User: The target is a YafO family toxin from a type II toxin-antitoxin system of Glaesserella parasuis, and the binder is a 94-residue miniprotein.

Target: MVEIYLSPFVIMTDGLAKLINDLMLLEQSMGHFRPDTIGNWGAFEENPRAMLALVKKVHVAVSNEDFERWKKKTGQNRKSDNYLIYTKHELEENTFLILDFITPDAHQKIKSKLSDIVLFAEIFQNCHSAKIAEHFRRFEEIK

Starting binder: MSLLEELKKAFGAEKVEVVSQEKLLEIIKEAEKEGKEYLALEIGKNKFLIFVVKADASEEKIDELRRFVIGEYFPGFLEGRKNGEKFVEILEES

Co-folded model of the target and the binder:
Amino acid sequence: MVEIYLSPFVIMTDGLAKLINDLMLLEQSMGHFRPDTIGNWGAFEENPRAMLALVKKVHVAVSNEDFERWKKKTGQNRKSDNYLIYTKHELEENTFLILDFITPDAHQKIKSKLSDIVLFAEIFQNCHSAKIAEHFRRFEEIK
Amino acid sequence: MSLLEELKKAFGAEKVEVVSQEKLLEIIKEAEKEGKEYLALEIGKNKFLIFVVKADASEEKIDELRRFVIGEYFPGFLEGRKNGEKFVEILEES
Repeated sequence: MVEIYLSPFVIMTDGLAKLINDLMLLEQSMGHFRPDTIGNWGAFEENPRAMLALVKKVHVAVSNEDFERWKKKTGQNRKSDNYLIYTKHELEENTFLILDFITPDAHQKIKSKLSDIVLFAEIFQNCHSAKIAEHFRRFEEIK
Repeated sequence: MSLLEELKKAFGAEKVEVVSQEKLLEIIKEAEKEGKEYLALEIGKNKFLIFVVKADASEEKIDELRRFVIGEYFPGFLEGRKNGEKFVEILEES
């Protein structure tokens, strides 16, 4: 059973809800199944706080133009300027926080946003499962 | 002067409001059409704090605004959503 929470940066739409479900398929398969909307998958390795808070990102395809660019690319070669940023709770089983969805120009915009994103990730990682809902809205619409 | 108006003046924002998601999406769509930067934060159930800055605003000013809102004026959220809702009340009343 997967539990998913949302940071205050997240503005929920039907499109984003689908991307979140696709991300869960990637995560639950340990990366062995990558939906067509999901490309490059990684961490922020140059940022120690982000690494300690287990912050990860996936590049996602959102426009027809994104999908056209990805037709002849696979896996980690599928890069875009749309980032879905999240963290998996280290101690609470199958529990995730969606931190932000940055589109367009994510590679530039992330530079000024990352420290604030990491702040919410740190709050989440330090919460026992019973207290997470005191800070974050639960994602419920697709499950 | 309300807190919202103080923030607007301090950061040169074109708009600082607390709105529902429906109104938020309208404001974002308009801002994007006009090439304006914006910052939106969910601060309660169906309540978003939205800042829209002028098209010529510097990235530095946008960063200062974000840090001010999150770090100095948003302590209620860091203590839980219920305390964040009290912050919304203060923000709207000032």

What is the site like?

Advisor: It combines a largely hydrophobic loop and strand from Pro8 to Thr13, a helical face bearing Lys109, Ser112, Asp116, Leu119, Phe120 and Ile123, and the stretch from Ala133 to Arg138. All structures and binding effects here are computed predictions, not measurements.

User: What does the first step, Ile70 to Lys in the binder's third helix, do?

Advisor: It ranks worse. A hydrophobic side chain becomes charged, but neither the starting binder nor this variant can be placed reliably on the target, so contacts offer no explanation.

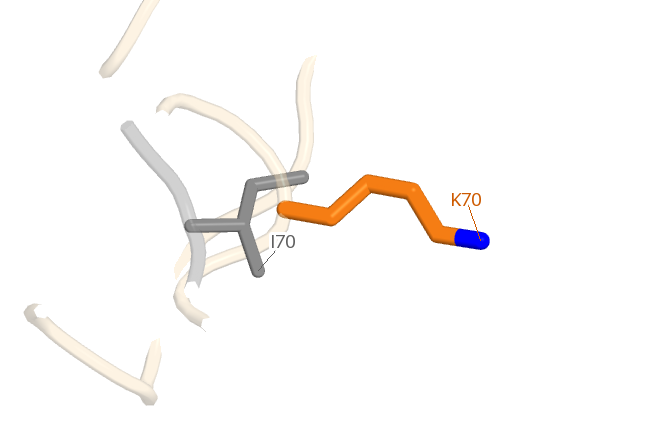
Ile70 to Lys, with the old binder overlaid on the new pose, the old side chain gray and the new orange; target residues, otherwise blue, are too distant to appear. Dashes in these pictures mark polar contacts in a single prediction; the text goes by what most predictions agree on, which may be fewer bonds.

User: And Ala40 to Leu, in the second strand?

Advisor: This is expected to hurt. The side chain grows, and the binder's placement stays uncertain.

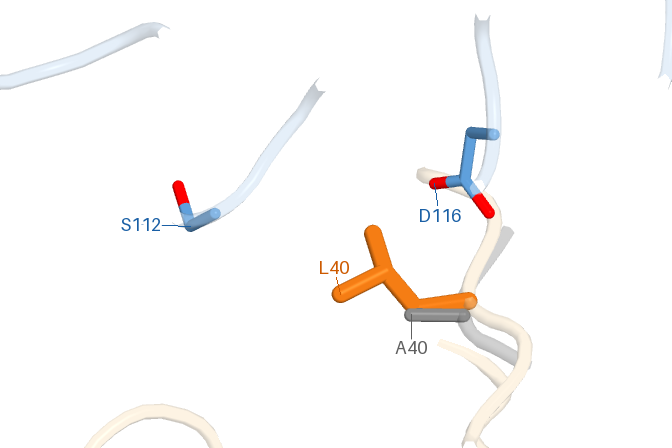
Ala40 to Leu near target Ser112 and Asp116, with the old binder overlaid on the new pose.

User: What about Ile70 to Tyr?

Advisor: The variant is predicted to bind more weakly. An aromatic ring here also leaves the docking unresolved.

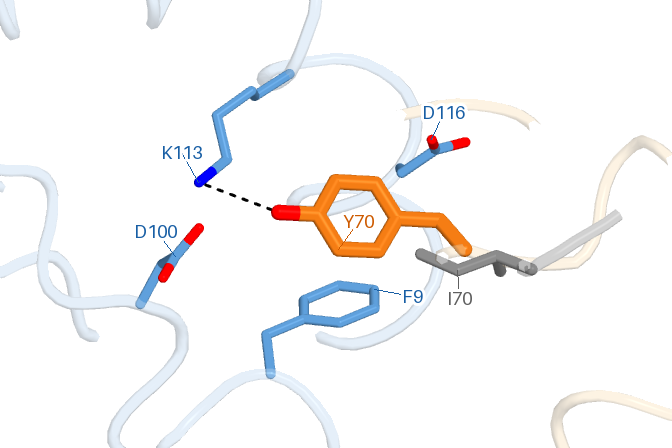
Ile70 to Tyr near target Phe9, Asp100, Lys113 and Asp116, with the old binder overlaid on the new pose.

User: Glu79 to Gln, in the third helix?

Advisor: It ranks worse. The edit removes a negative charge at similar size, with no dependable contacts to compare.

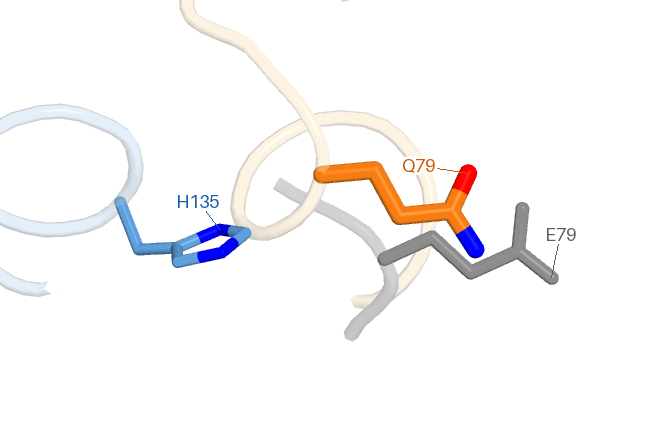
Glu79 to Gln beside target His135.

User: How does Phe77 to Arg fare, in the same helix?

Advisor: Weaker binding is predicted. A nonpolar ring gives way to a positive charge, and where the binder sits is still unclear.

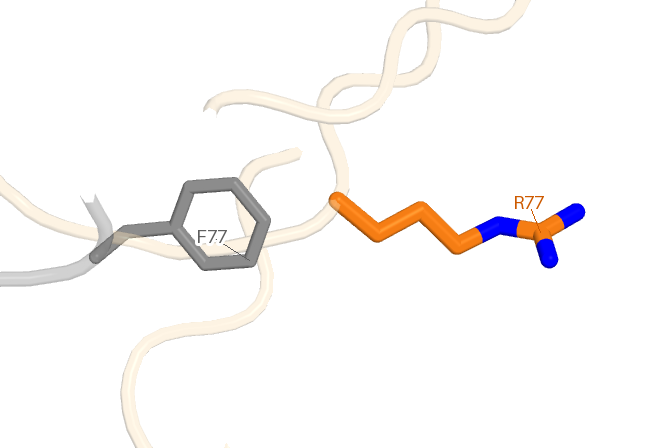
Phe77 to Arg, with the old binder overlaid on the new pose and no target residue nearby.

User: And Glu42 to Gln, in the second strand?

Advisor: That is expected to hurt too. The charge may be useful, though no trustworthy pose shows how. The starting design remains the baseline.

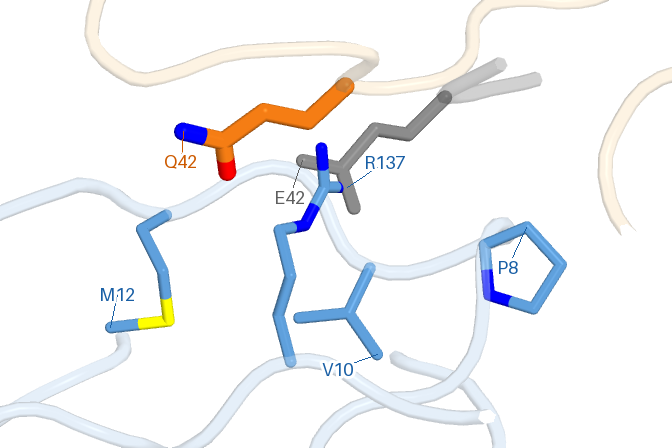
Glu42 to Gln among target Pro8, Val10, Met12 and Arg137.

User: What happens with Asn83 to Gly, in the loop after the third helix?

Advisor: It ranks far better and becomes the baseline. The binder now adopts a well-defined pose, yet Gly83 makes no consistent contact with the target. Glycine allows backbone angles that other residues disfavor, so it may help indirectly by letting the loop settle.

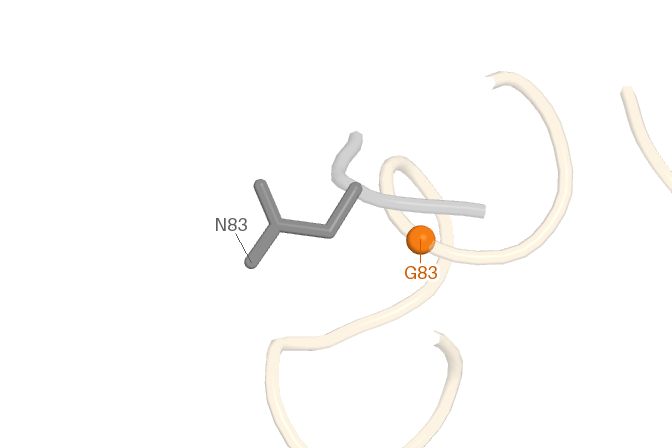
Asn83 to Gly, with no target residue in range.

User: From that baseline, what does Ile70 to Val do?

Advisor: The modelled interface deteriorates sharply. Ile70 rests against target Phe9 and Asp116, whereas with valine, just one carbon smaller, the pose becomes unreliable. Valine probably underfills that space.

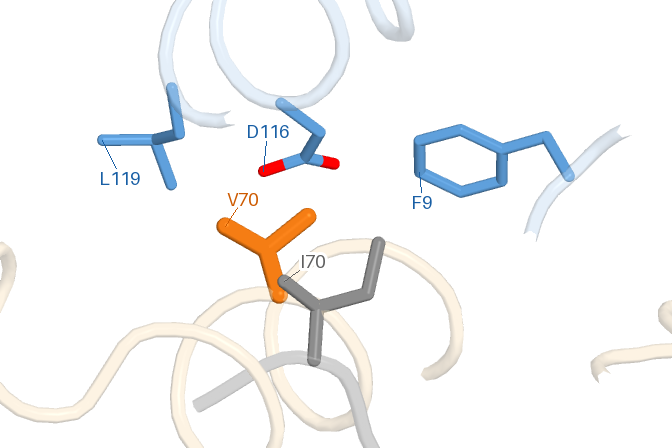
Ile70 to Val, overlaid on the earlier pose, with target Phe9, Asp116 and Leu119.

User: And Leu78 to Thr, further along that helix?

Advisor: It is predicted to bind much more weakly. Leu78 lies against target Ile123, and its backbone hydrogen-bonds to target His135. With threonine the docking turns uncertain, plausibly because it is shorter, more polar and less suited to a helix.

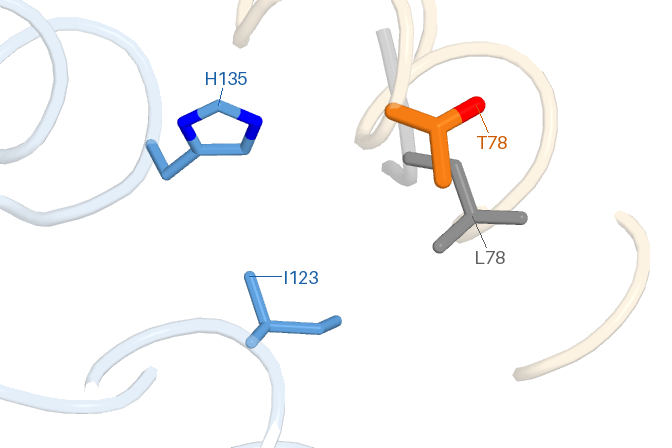
Leu78 to Thr beside target Ile123 and His135.

User: What about Phe74 to Val, also in the third helix?

Advisor: The modelled interface improves greatly, and the edit joins Gly83 in the baseline. Phe74 presses against target Leu119, Phe120 and Ile123, which valine only grazes.

Elsewhere, binder Gln21 gains packing with target Ile11, and binder Glu32 and Arg66 form salt bridges to target Lys109 and Asp116, respectively. Binder Leu41 loses contact with target Pro8, and Arg66 loses a hydrogen bond to target Ser112. The bulky ring may prevent a better overall seating.

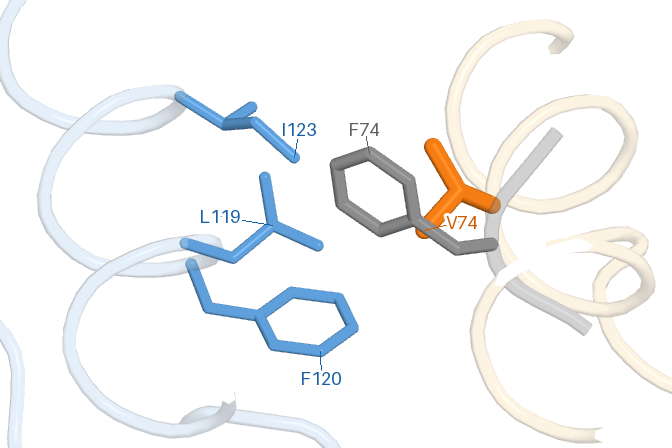
Phe74 to Val facing target Leu119, Phe120 and Ile123.

User: How about Arg67 to His, earlier in that helix?

Advisor: This step ranks worse. Arg67 has no stable partner on the target, while histidine brushes target Ser115 and Asp116. Binder Arg66 gains packing against Asp116, but the Glu32 salt bridge disappears, as does binder Leu25's contact with target Ile11. Those losses may outweigh the gain.

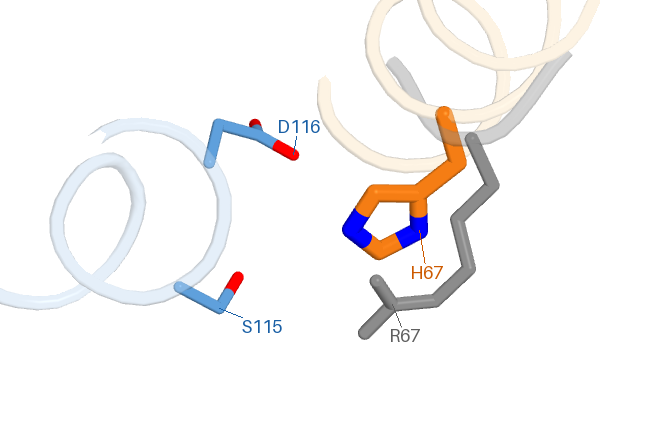
Arg67 to His near target Ser115 and Asp116.

User: And Leu41 to Val, in the second strand?

Advisor: It is expected to hurt. Leucine contacts target Phe9, and valine meets both Pro8 and Phe9. Binder Leu39 and Ala40 also gain packing with target Phe9 and Ile11, respectively, and binder Asp63 hydrogen-bonds to target Ser112.

However, the binder's second helix loses the Gln21 and Leu25 contacts with Ile11, along with the Glu32 salt bridge. Local gains seem to come at the expense of that helix.

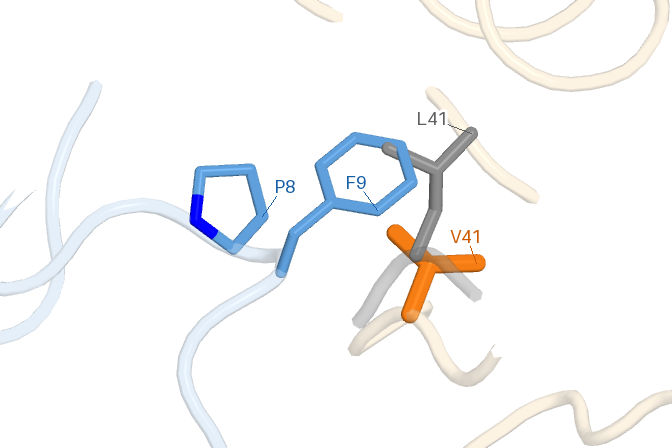
Leu41 to Val against target Pro8 and Phe9.

User: What does Leu39 to Arg do, in the same strand?

Advisor: It ranks far worse. Leu39 only skims target Phe9, while arginine hydrogen-bonds to the backbone of target Ser112 and lies against Lys113. Placing a positive charge beside that lysine may cost more than the new contacts return.

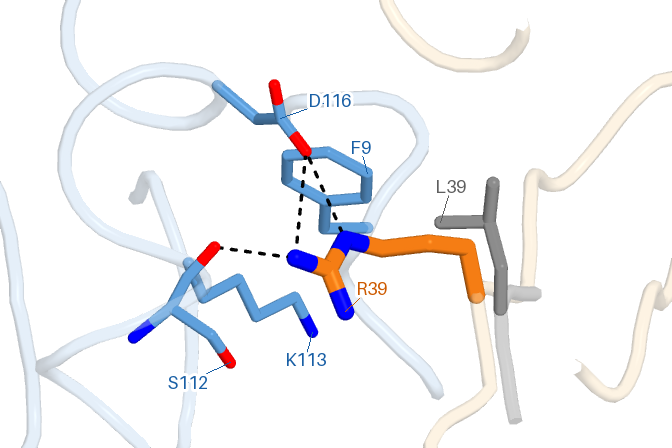
Leu39 to Arg among target Phe9, Ser112, Lys113 and Asp116.

User: And Ile70 to Leu, in the third helix?

Advisor: Much weaker binding is predicted. Isoleucine's packing with target Phe9 and Asp116 gives way to an uncertain pose, although leucine is the same size. Since lysine, tyrosine and valine also rank below their baselines, this position appears to need both the bulk and the branching of isoleucine.

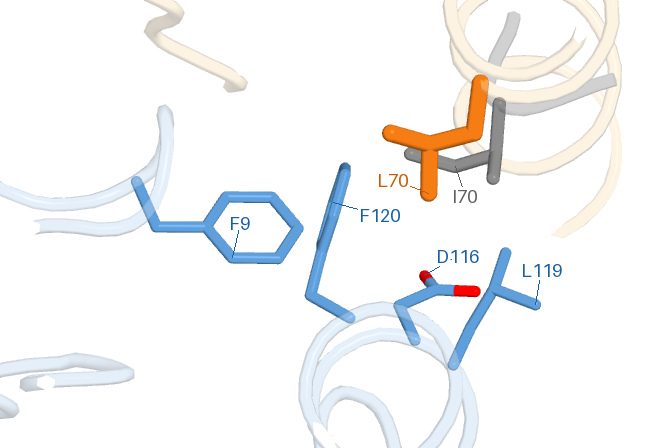
Ile70 to Leu with target Phe9, Asp116, Leu119 and Phe120.

User: What about Phe77 to Met?

Advisor: It is predicted to bind more tightly and is carried into the baseline. Methionine keeps the ring's contacts with target Phe120, Ile123, His135 and Phe136, giving up the one with Pro8 and a backbone hydrogen bond to His135. Binder Leu41 regains Pro8, and binder Ile70 and Val74 settle against Phe120, though Leu78 loses Ile123.

A flexible, nonpolar chain may let its neighbors fit more closely. Arginine, which ranks worse here in the starting design, is flexible but charged.

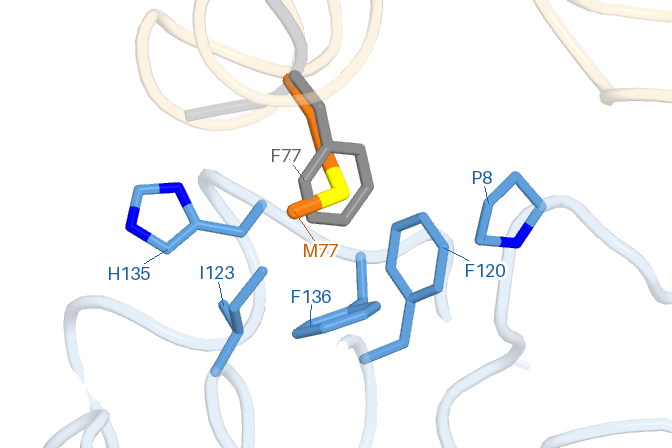
Phe77 to Met among target Pro8, Phe120, Ile123, His135 and Phe136.

User: And Ala57 to Gly, in a binder loop?

Advisor: The modelled interface deteriorates greatly. Neither residue engages the target consistently, yet the Glu32 salt bridge is lost, along with packing of binder Glu42 against target Pro8 and binder Leu78 against target His135. Extra flexibility might unsettle the fold, but local contacts don't explain it.

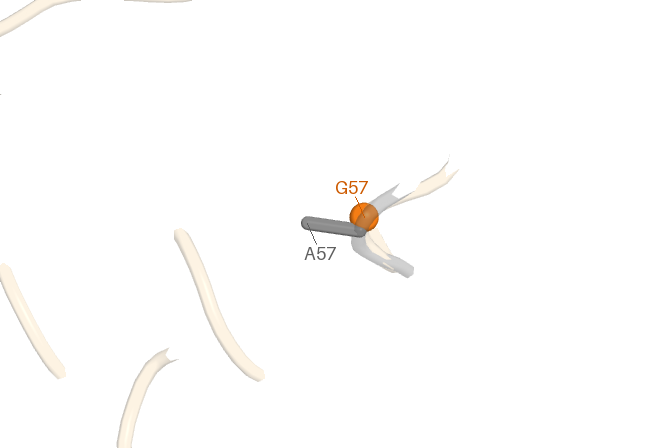
Ala57 to Gly, with the old binder overlaid on the new pose and no target residue nearby.

User: How does Arg81 to Glu fare, in the loop after the third helix?

Advisor: It is expected to hurt badly. Arg81 lies along target His135 and Phe136 and shares a backbone-to-backbone hydrogen bond with target Glu134. Glutamate keeps only a glancing contact with Glu134, perhaps because it is shorter and the two acids repel. A new hydrogen bond from binder Lys82 to the backbone of target Ala133 does not compensate.

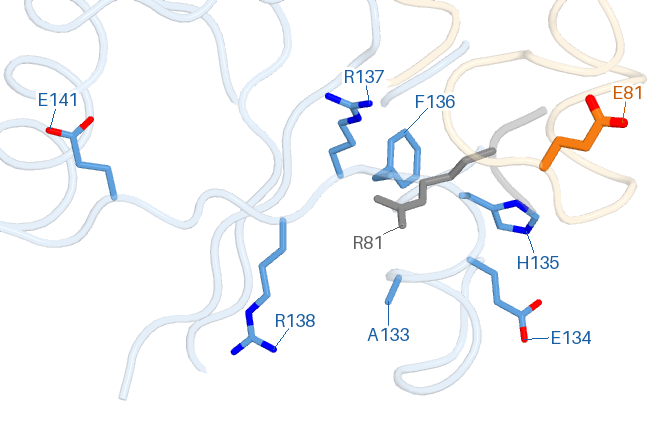
Arg81 to Glu beside target Ala133 through Arg138 and Glu141.

User: Which design is best overall?

Advisor: The one combining Asn83 to Gly, Phe74 to Val and Phe77 to Met. It ranks far better than the start, and its interface is predicted with confidence.

Final binder: MSLLEELKKAFGAEKVEVVSQEKLLEIIKEAEKEGKEYLALEIGKNKFLIFVVKADASEEKIDELRRFVIGEYVPGMLEGRKGGEKFVEILEES

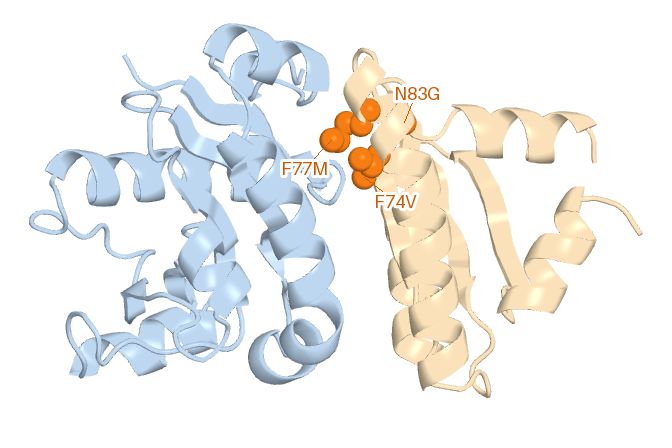
The final complex, with the target pale blue, the binder pale orange and side chains that differ from the start as orange spheres.

User: So what does this target want from a binder?

Advisor: The predictions favor a closely fitted hydrophobic face on the binder's third helix. That means Ile70 against target Phe9, Asp116 and Phe120, a small Val74 against Phe120 and Ile123, a pliable Met77 reaching those two plus His135 and Phe136, and Leu78 against His135. In the following loop, they favor a long Arg81 along target Glu134 to Phe136, with glycine at position 83.

Around that core, binder Leu41 covers target Pro8 and Phe9, while binder Glu42 pairs with the Pro8 backbone and forms a salt bridge to target Arg137. Binder Gln21, Leu24, Leu25 and Phe48 surround target Ile11, binder Tyr73 spans target Pro8 and Phe120, and binder Glu32 pairs with target Lys109, though no edit tests these six directly.

The predictions argue against replacing Ile70, a bulky ring at binder position 74, arginine at 39 or 77, threonine at 78, an acid at 81 and glycine at 57. They also disfavor gaining local contacts while the second helix loses its hold on the target.